# Designing a nanobody against a DUF2508 protein

A phenylalanine on a helix is the most distinctive residue of this site, the lone aromatic among aliphatic and polar neighbours, several of them acidic. It belongs to the target, a DUF2508 domain-containing protein from Syntrophomonas. All structures and binding outcomes here came from computation, and none was measured.

Target sequence: MKICATIWDWACNYLVLKEDDESKKEVSLEDMLQDAHREVQEAENLFARVEDEEMIDYAILNLQAAEKRYNYLLKIMKEQGKAEESLES

Starting nanobody, 113 residues: DVQLQASGGGSVQAGGSLRLSCVASQNIYLMTILGWYRQVPGSQRERVALIVSGVVSYAGSVEGRFTISRDNAKNSIYLQMNNLKPEDSAVYYCRADLYKTYWGQGTQVTVSS

This is the structural model for those sequences.
Amino acid sequence: MKICATIWDWACNYLVLKEDDESKKEVSLEDMLQDAHREVQEAENLFARVEDEEMIDYAILNLQAAEKRYNYLLKIMKEQGKAEESLES
Amino acid sequence: DVQLQASGGGSVQAGGSLRLSCVASQNIYLMTILGWYRQVPGSQRERVALIVSGVVSYAGSVEGRFTISRDNAKNSIYLQMNNLKPEDSAVYYCRADLYKTYWGQGTQVTVSS
């Protein structure tokens, strides 16, 4: 337990204790790819249901951005597959 | 550059049907946005139907009556317009996006009551 010498140190201890509860998460490339795919599906739903003319441009840009992230992660995953395939040869 | 050639317009009675076609000079598989807009004199061009990433969105005034489709092999997009109303009368423009937005030359649709 960290002990601070002043009232500002007391607030410092309180903030540090909140950060200690962070659990380690292993985020795999597959998990990131699944999350990106879900974001594409959500963006597709927004675009399909948009009614407001001013929201159409946002919906299109949102969908295109989600697709670019998904395609980038897919490209990285394929490059990992090629590297692993070369090691097997 | 992408060149778009629209066709299929004409005159019909209310309740009738028309099918618009738009042929592109490049593979529409490469296009990020495909669609149809319409314009009456004195008004801004308005969205009728769009395809983005295989997802279709329609203006509320045409949903259930109009169907947008594409044929990658023929480099064409289509608009099937059923149960036409006089307020559907306009010049219809196809749209395709690659690096910028490209427009067809327009095809006139006239619906008489």

Residues are numbered sequentially along each chain, without an antibody numbering scheme. The nanobody made most of its modelled contacts through CDR2, while Ile33 in CDR1 touched the target's Ile60 and framework Arg47 formed a salt bridge with the target's Glu53. Each variant was compared with the parent, the best design at that point.

1. I33V in CDR1 and S57D in CDR2 together were predicted to impair binding. The binder's Ser57 had rested against the target's Phe47 and hydrogen-bonded to its backbone, while Ile33 had met the target's Ile60. The variant could not be placed reliably, and the two effects could not be separated.

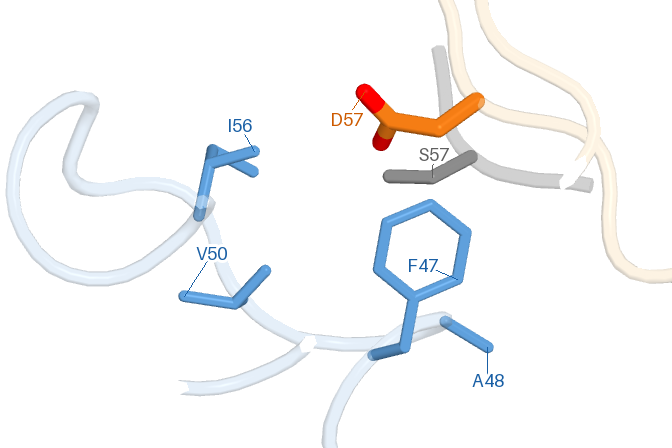
S57D near the target's Phe47, Ala48, Val50 and Ile56, with the old side chain gray, the new one orange and target residues blue. Throughout, dashed lines are the polar contacts of just the one model drawn; the text goes by what most predictions agree on, which may be fewer bonds.

2. With S57E alone, predicted affinity decreased sharply. Glutamate is longer than serine and negatively charged, probably a poor match for a spot beside the target's backbone carbonyls and near its Glu51.

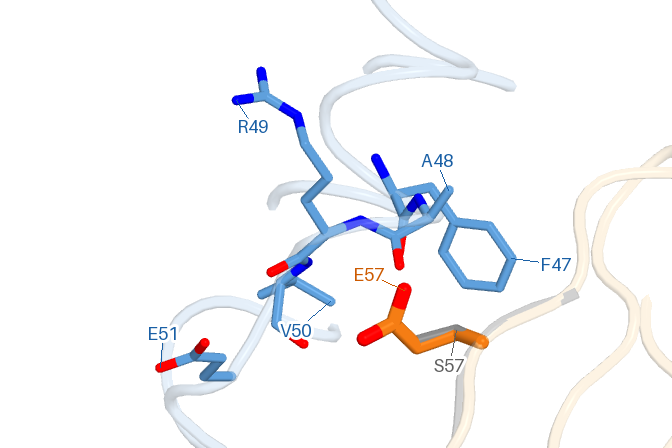
S57E, laid onto the parent's pose, with target residues Phe47 to Glu51.

3. S53D, in CDR2, ranked lower. The binder's Ser53 had hydrogen-bonded to the target's Glu67. Aspartate would exchange that donor for a like charge, a likely source of repulsion, although no dependable pose emerged to show it.

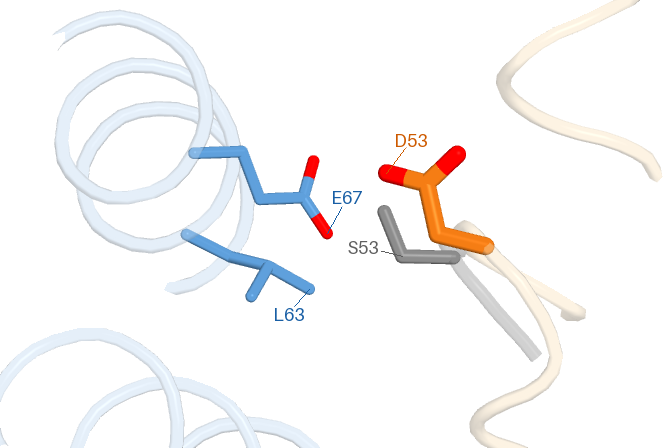
S53D beside the target's Leu63 and Glu67.

4. The L50V variant was expected to be a weaker binder. Leu50, in the binder's CDR2, had lain against the target's Phe47. Valine is also hydrophobic but shorter, and may have fallen short of the ring.

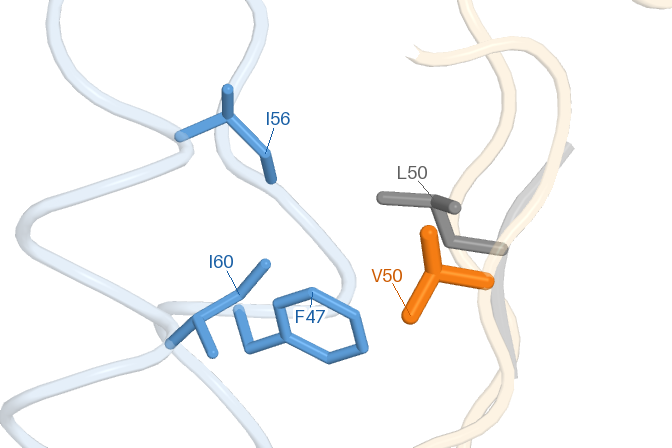
L50V with the target's Phe47, Ile56 and Ile60.

5. S57Y was predicted to impair binding. Tyrosine keeps a hydroxyl but carries it at the far end of a ring, presumably too distant to reproduce serine's bond to the backbone of the target's Phe47.

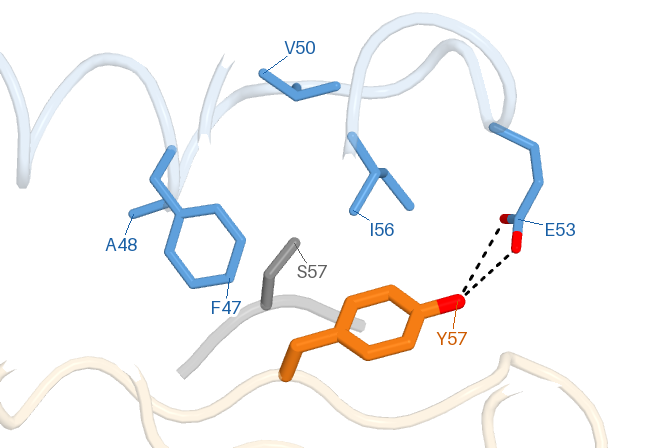
S57Y among the target's Phe47, Ala48, Val50, Glu53 and Ile56.

6. Combining L50D and V56L in CDR2 ranked far lower. The binder's Val56 had only grazed the target's Phe47 and Ala48. Putting a charge where Leu50 had met the aromatic ring seems the likelier cause, but neither replacement was tested alone.

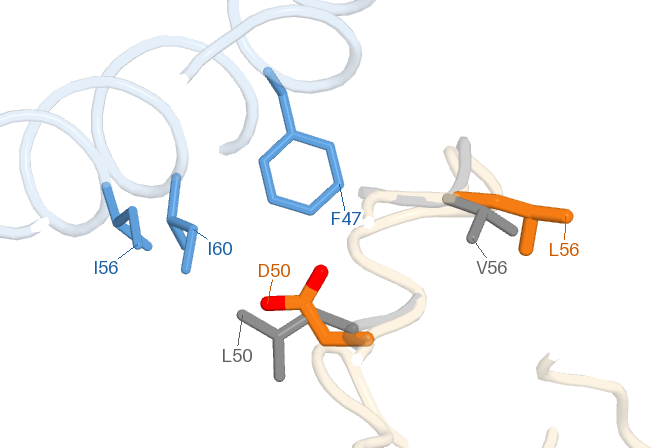
L50D and V56L, laid onto the parent's pose, near the target's Phe47, Ile56 and Ile60.

7. For I33V with L50R, predicted affinity fell steeply. Both positions had made nonpolar contacts, with the target's Ile60 and Phe47 respectively. Arginine might seem suited to an acidic target, but this patch is hydrophobic and probably disfavors either charge. The pairing left each replacement's share uncertain.

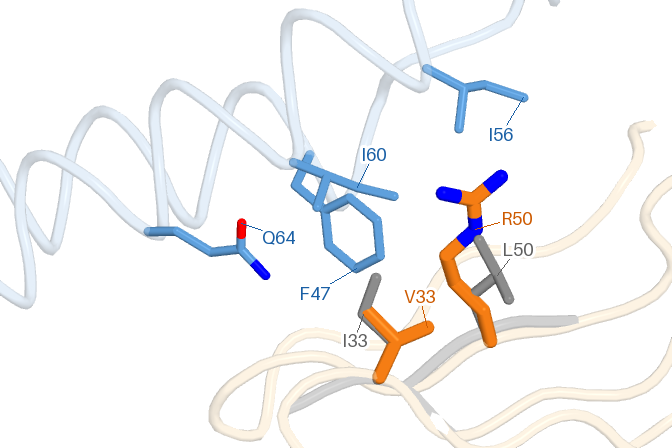
L50R and I33V, laid onto the parent's pose, with the target's Phe47, Ile56, Ile60 and Gln64.

8. V52P, in CDR2, was expected to weaken binding. The binder's Val52 had nestled against the target's Phe47, Ile60 and Leu63. Proline constrains the backbone and removes its amide hydrogen, so it may have distorted the loop at this cluster.

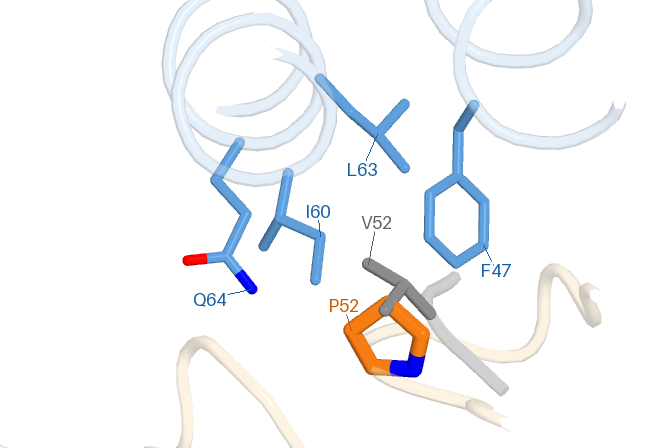
V52P facing the target's Phe47, Ile60, Leu63 and Gln64.

9. V52L was predicted to improve binding. Leucine kept all three of valine's partners and also reached the target's Gln64, suggesting that the extra carbon filled available space. The gain came even though the binder's Glu46 now lay near the target's like-charged Glu53. This variant became the parent.

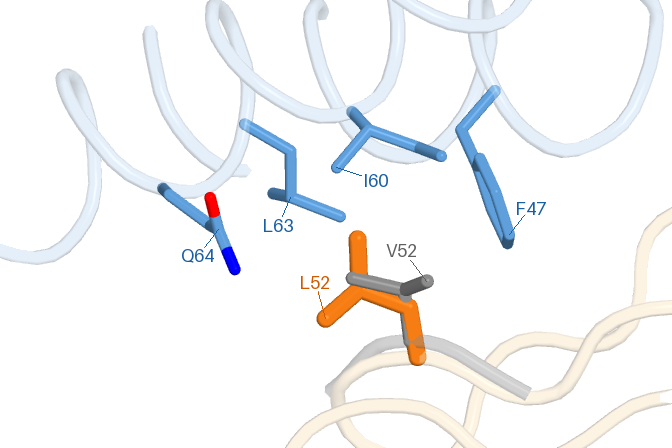
V52L facing the target's Phe47, Ile60, Leu63 and Gln64.

10. L52Y ranked far below the new parent. Leucine's fit against the target's Phe47, Ile60, Leu63 and Gln64 gave way to an uncertain pose. A rigid ring with a polar tip was probably more than this space could hold.

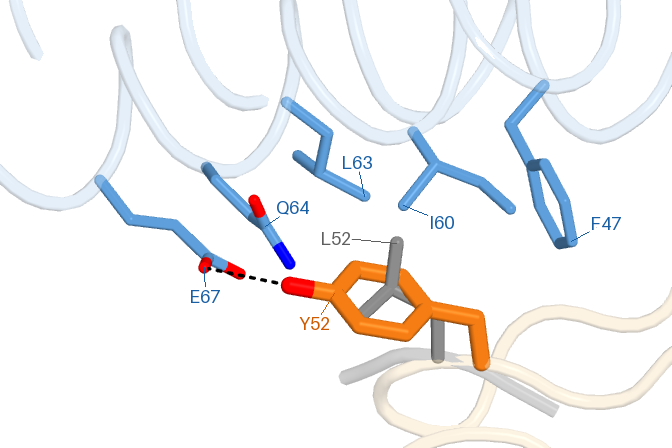
L52Y with the target's Phe47, Ile60, Leu63, Gln64 and Glu67.

11. S57Y, now on the Leu52 parent, was expected to be a much weaker binder. Here the binder's Ser57 had touched the target's Ala48 as well as Phe47, still bonding to the latter's backbone. Tyrosine again seemed too bulky for so close an approach.

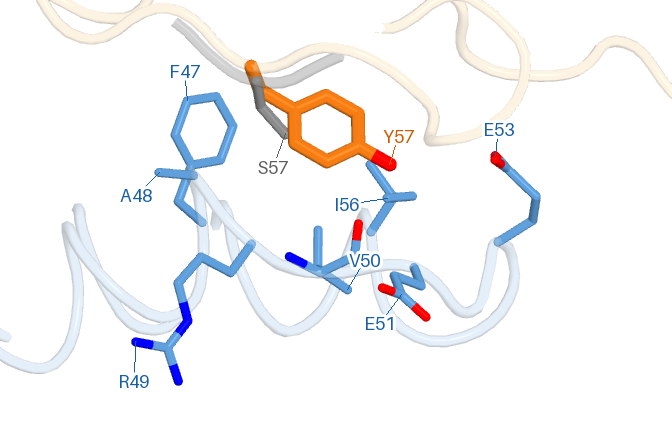
S57Y, laid onto the parent's pose, near the target's Phe47 to Glu51, Glu53 and Ile56.

12. Predicted affinity decreased greatly with V55M, in CDR2. The binder's Val55 had sat against the target's Glu44, Phe47 and Ala48. Methionine is nonpolar too, but its long, flexible chain may not match a surface that suited a compact, branched one.

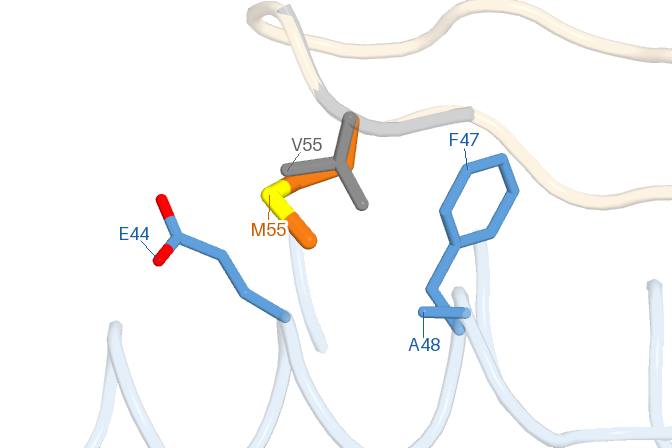
V55M against the target's Glu44, Phe47 and Ala48.

13. T32I in CDR1, paired with the reversion L52V, ranked much lower. The binder's Thr32 had only brushed the target's Gln64. Returning to valine undid the earlier gain, but this drop was larger in size, so losing the polar threonine may also have mattered.

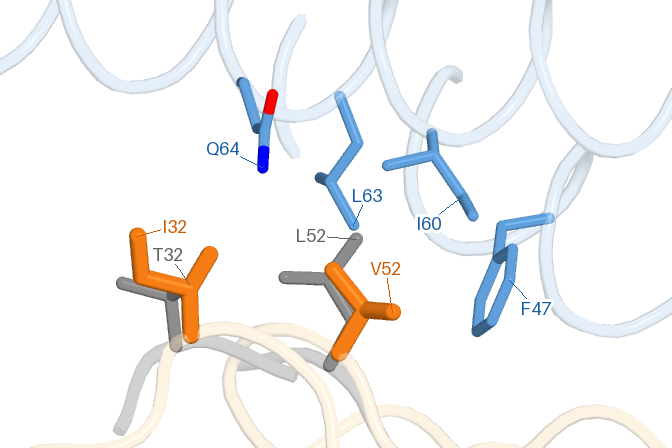
L52V and T32I with the target's Phe47, Ile60, Leu63 and Gln64.

14. V55W was predicted to impair binding severely, and no trustworthy placement was found. As with methionine, a larger side chain probably crowded the helix face formed by the target's Glu44, Phe47 and Ala48.

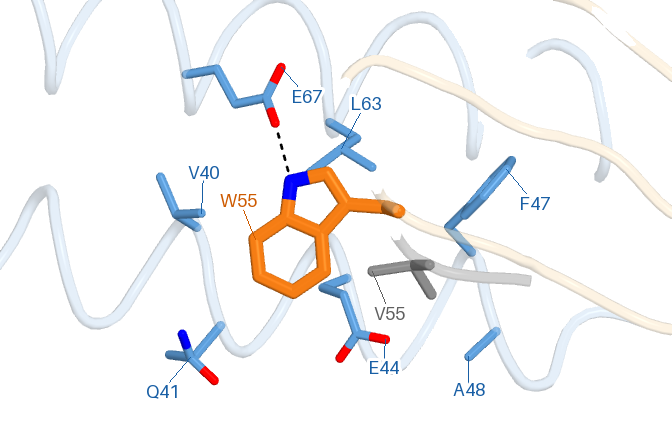
V55W amid the target's Val40, Gln41, Glu44, Phe47, Ala48, Leu63 and Glu67.

15. V56W with S57L gave a large decrease in predicted affinity. Leucine's side chain cannot make the hydrogen bond that Ser57 had formed with the target's Phe47 backbone, and tryptophan added bulk at a marginal contact. Either could have been responsible.

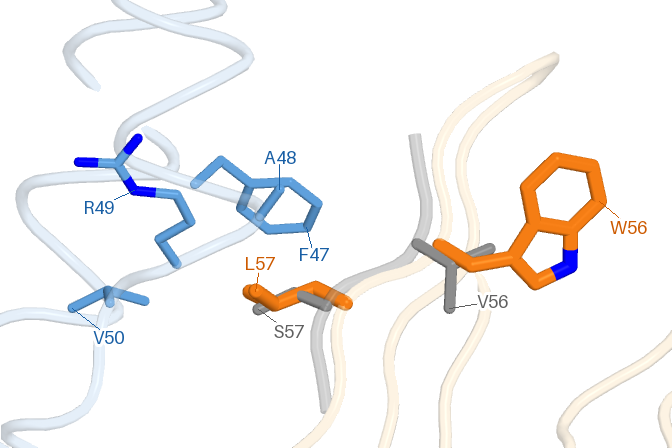
S57L and V56W, laid onto the parent's pose, beside target residues Phe47 to Val50.

16. S53G ranked far lower. Glycine removed the hydroxyl that had bonded to the target's Glu67 and may have loosened the loop. Since aspartate also lost ground without that hydroxyl, the hydrogen bond appeared to matter.

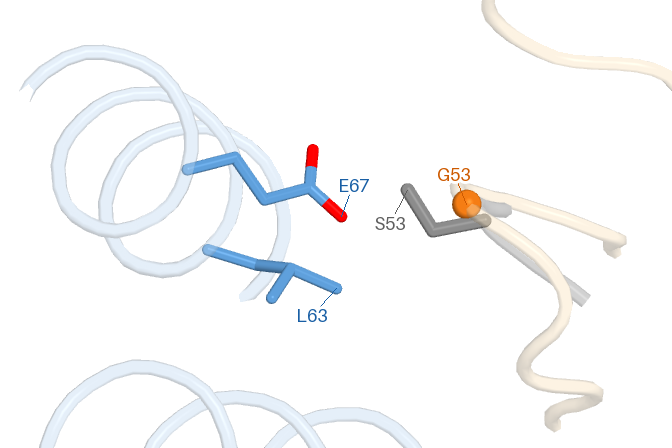
S53G beside the target's Leu63 and Glu67.

17. The variant with L52N and V55A was expected to bind much more weakly. Asparagine brought a polar amide to the target's Phe47, Ile60 and Leu63, while alanine offered less surface to its Glu44, Phe47 and Ala48. Both plausibly cost packing, in unknown proportions.

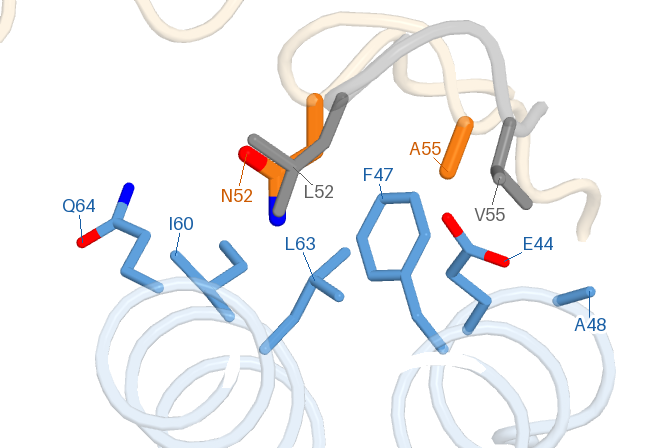
L52N and V55A with the target's Glu44, Phe47, Ala48, Ile60, Leu63 and Gln64.

18. With V56I and S57N, predicted affinity increased. The binder's Ile56 remained peripheral, while Asn57 hydrogen-bonded to the backbone of both Phe47 and Val50 on the target, though it no longer touched Ala48. A short, neutral amide may suit this spot better than the charged or bulky alternatives, but its effect was not isolated. Elsewhere, the binder's Leu50 gained contact with the target's Ile56, its Gly60 backbone bonded to the target's Glu51, and its Arg47 switched backbone partners from the target's Val50 to Glu51. The close approach of binder Glu46 to target Glu53 disappeared. Both replacements were carried forward.

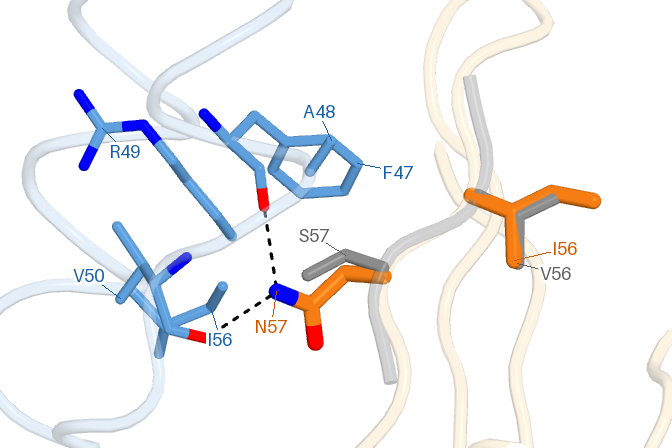
S57N and V56I near target residues Phe47 to Val50 and Ile56.

19. I33V on its own ranked higher and was kept. Valine touched the target's Ile60 just as isoleucine had, so the contacts did not explain the gain. The result suggests that its partners caused the losses in variants 1 and 7, although the parent had changed since then.

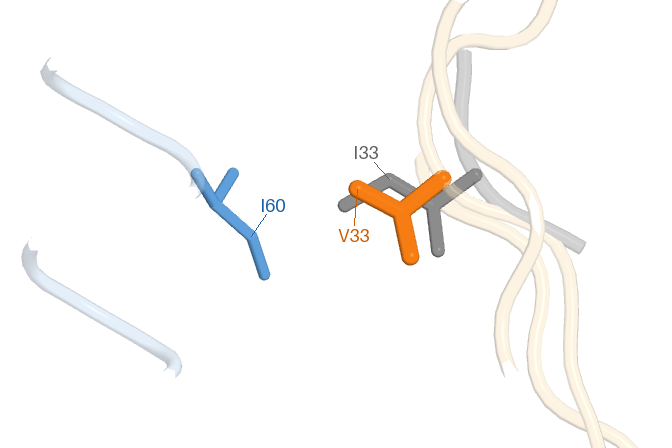
I33V beside the target's Ile60.

This last variant was the best overall, carrying I33V, V52L, V56I and S57N. It ranked far higher than the starting nanobody, with moderate confidence in its predicted interface.

Final sequence: DVQLQASGGGSVQAGGSLRLSCVASQNIYLMTVLGWYRQVPGSQRERVALILSGVINYAGSVEGRFTISRDNAKNSIYLQMNNLKPEDSAVYYCRADLYKTYWGQGTQVTVSS

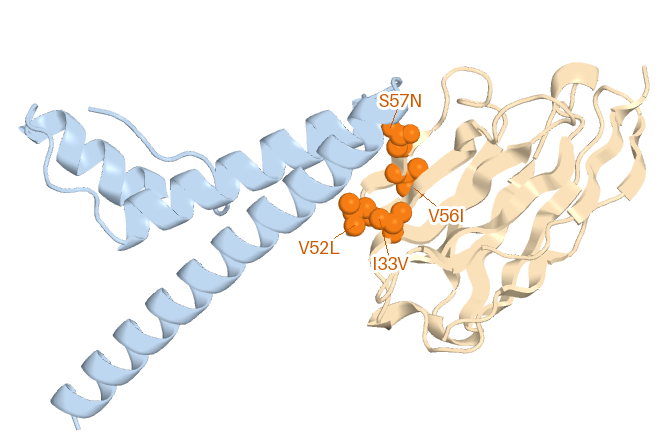
The final complex, with the target pale blue, the binder pale orange and side chains that differ from the start as orange spheres.

## What the predictions favor

The modelled interface centred on the target's Phe47 and the neighbouring Ile56, Ile60 and Leu63. Against these, the predictions favor aliphatic side chains of the right size on the binder: leucine at 50 and 52, and valine at 33 and 55.

Around that core, they favor small, neutral hydrogen-bond donors. The binder's Ser53 served the target's Glu67, and Asn57, favored together with Ile56, engaged the backbone of the target's Phe47 and Val50. Framework Arg47, never varied, supplied a salt bridge to the target's Glu53.

The predictions argue against acidic residues at binder positions 53 and 57, aromatics at 52, 55 and 57, proline at 52, glycine at 53, methionine at 55 and a shorter side chain at 50. Charge at 50 and a polar residue at 52 also looked unfavorable, though both were tried only in combination with other replacements.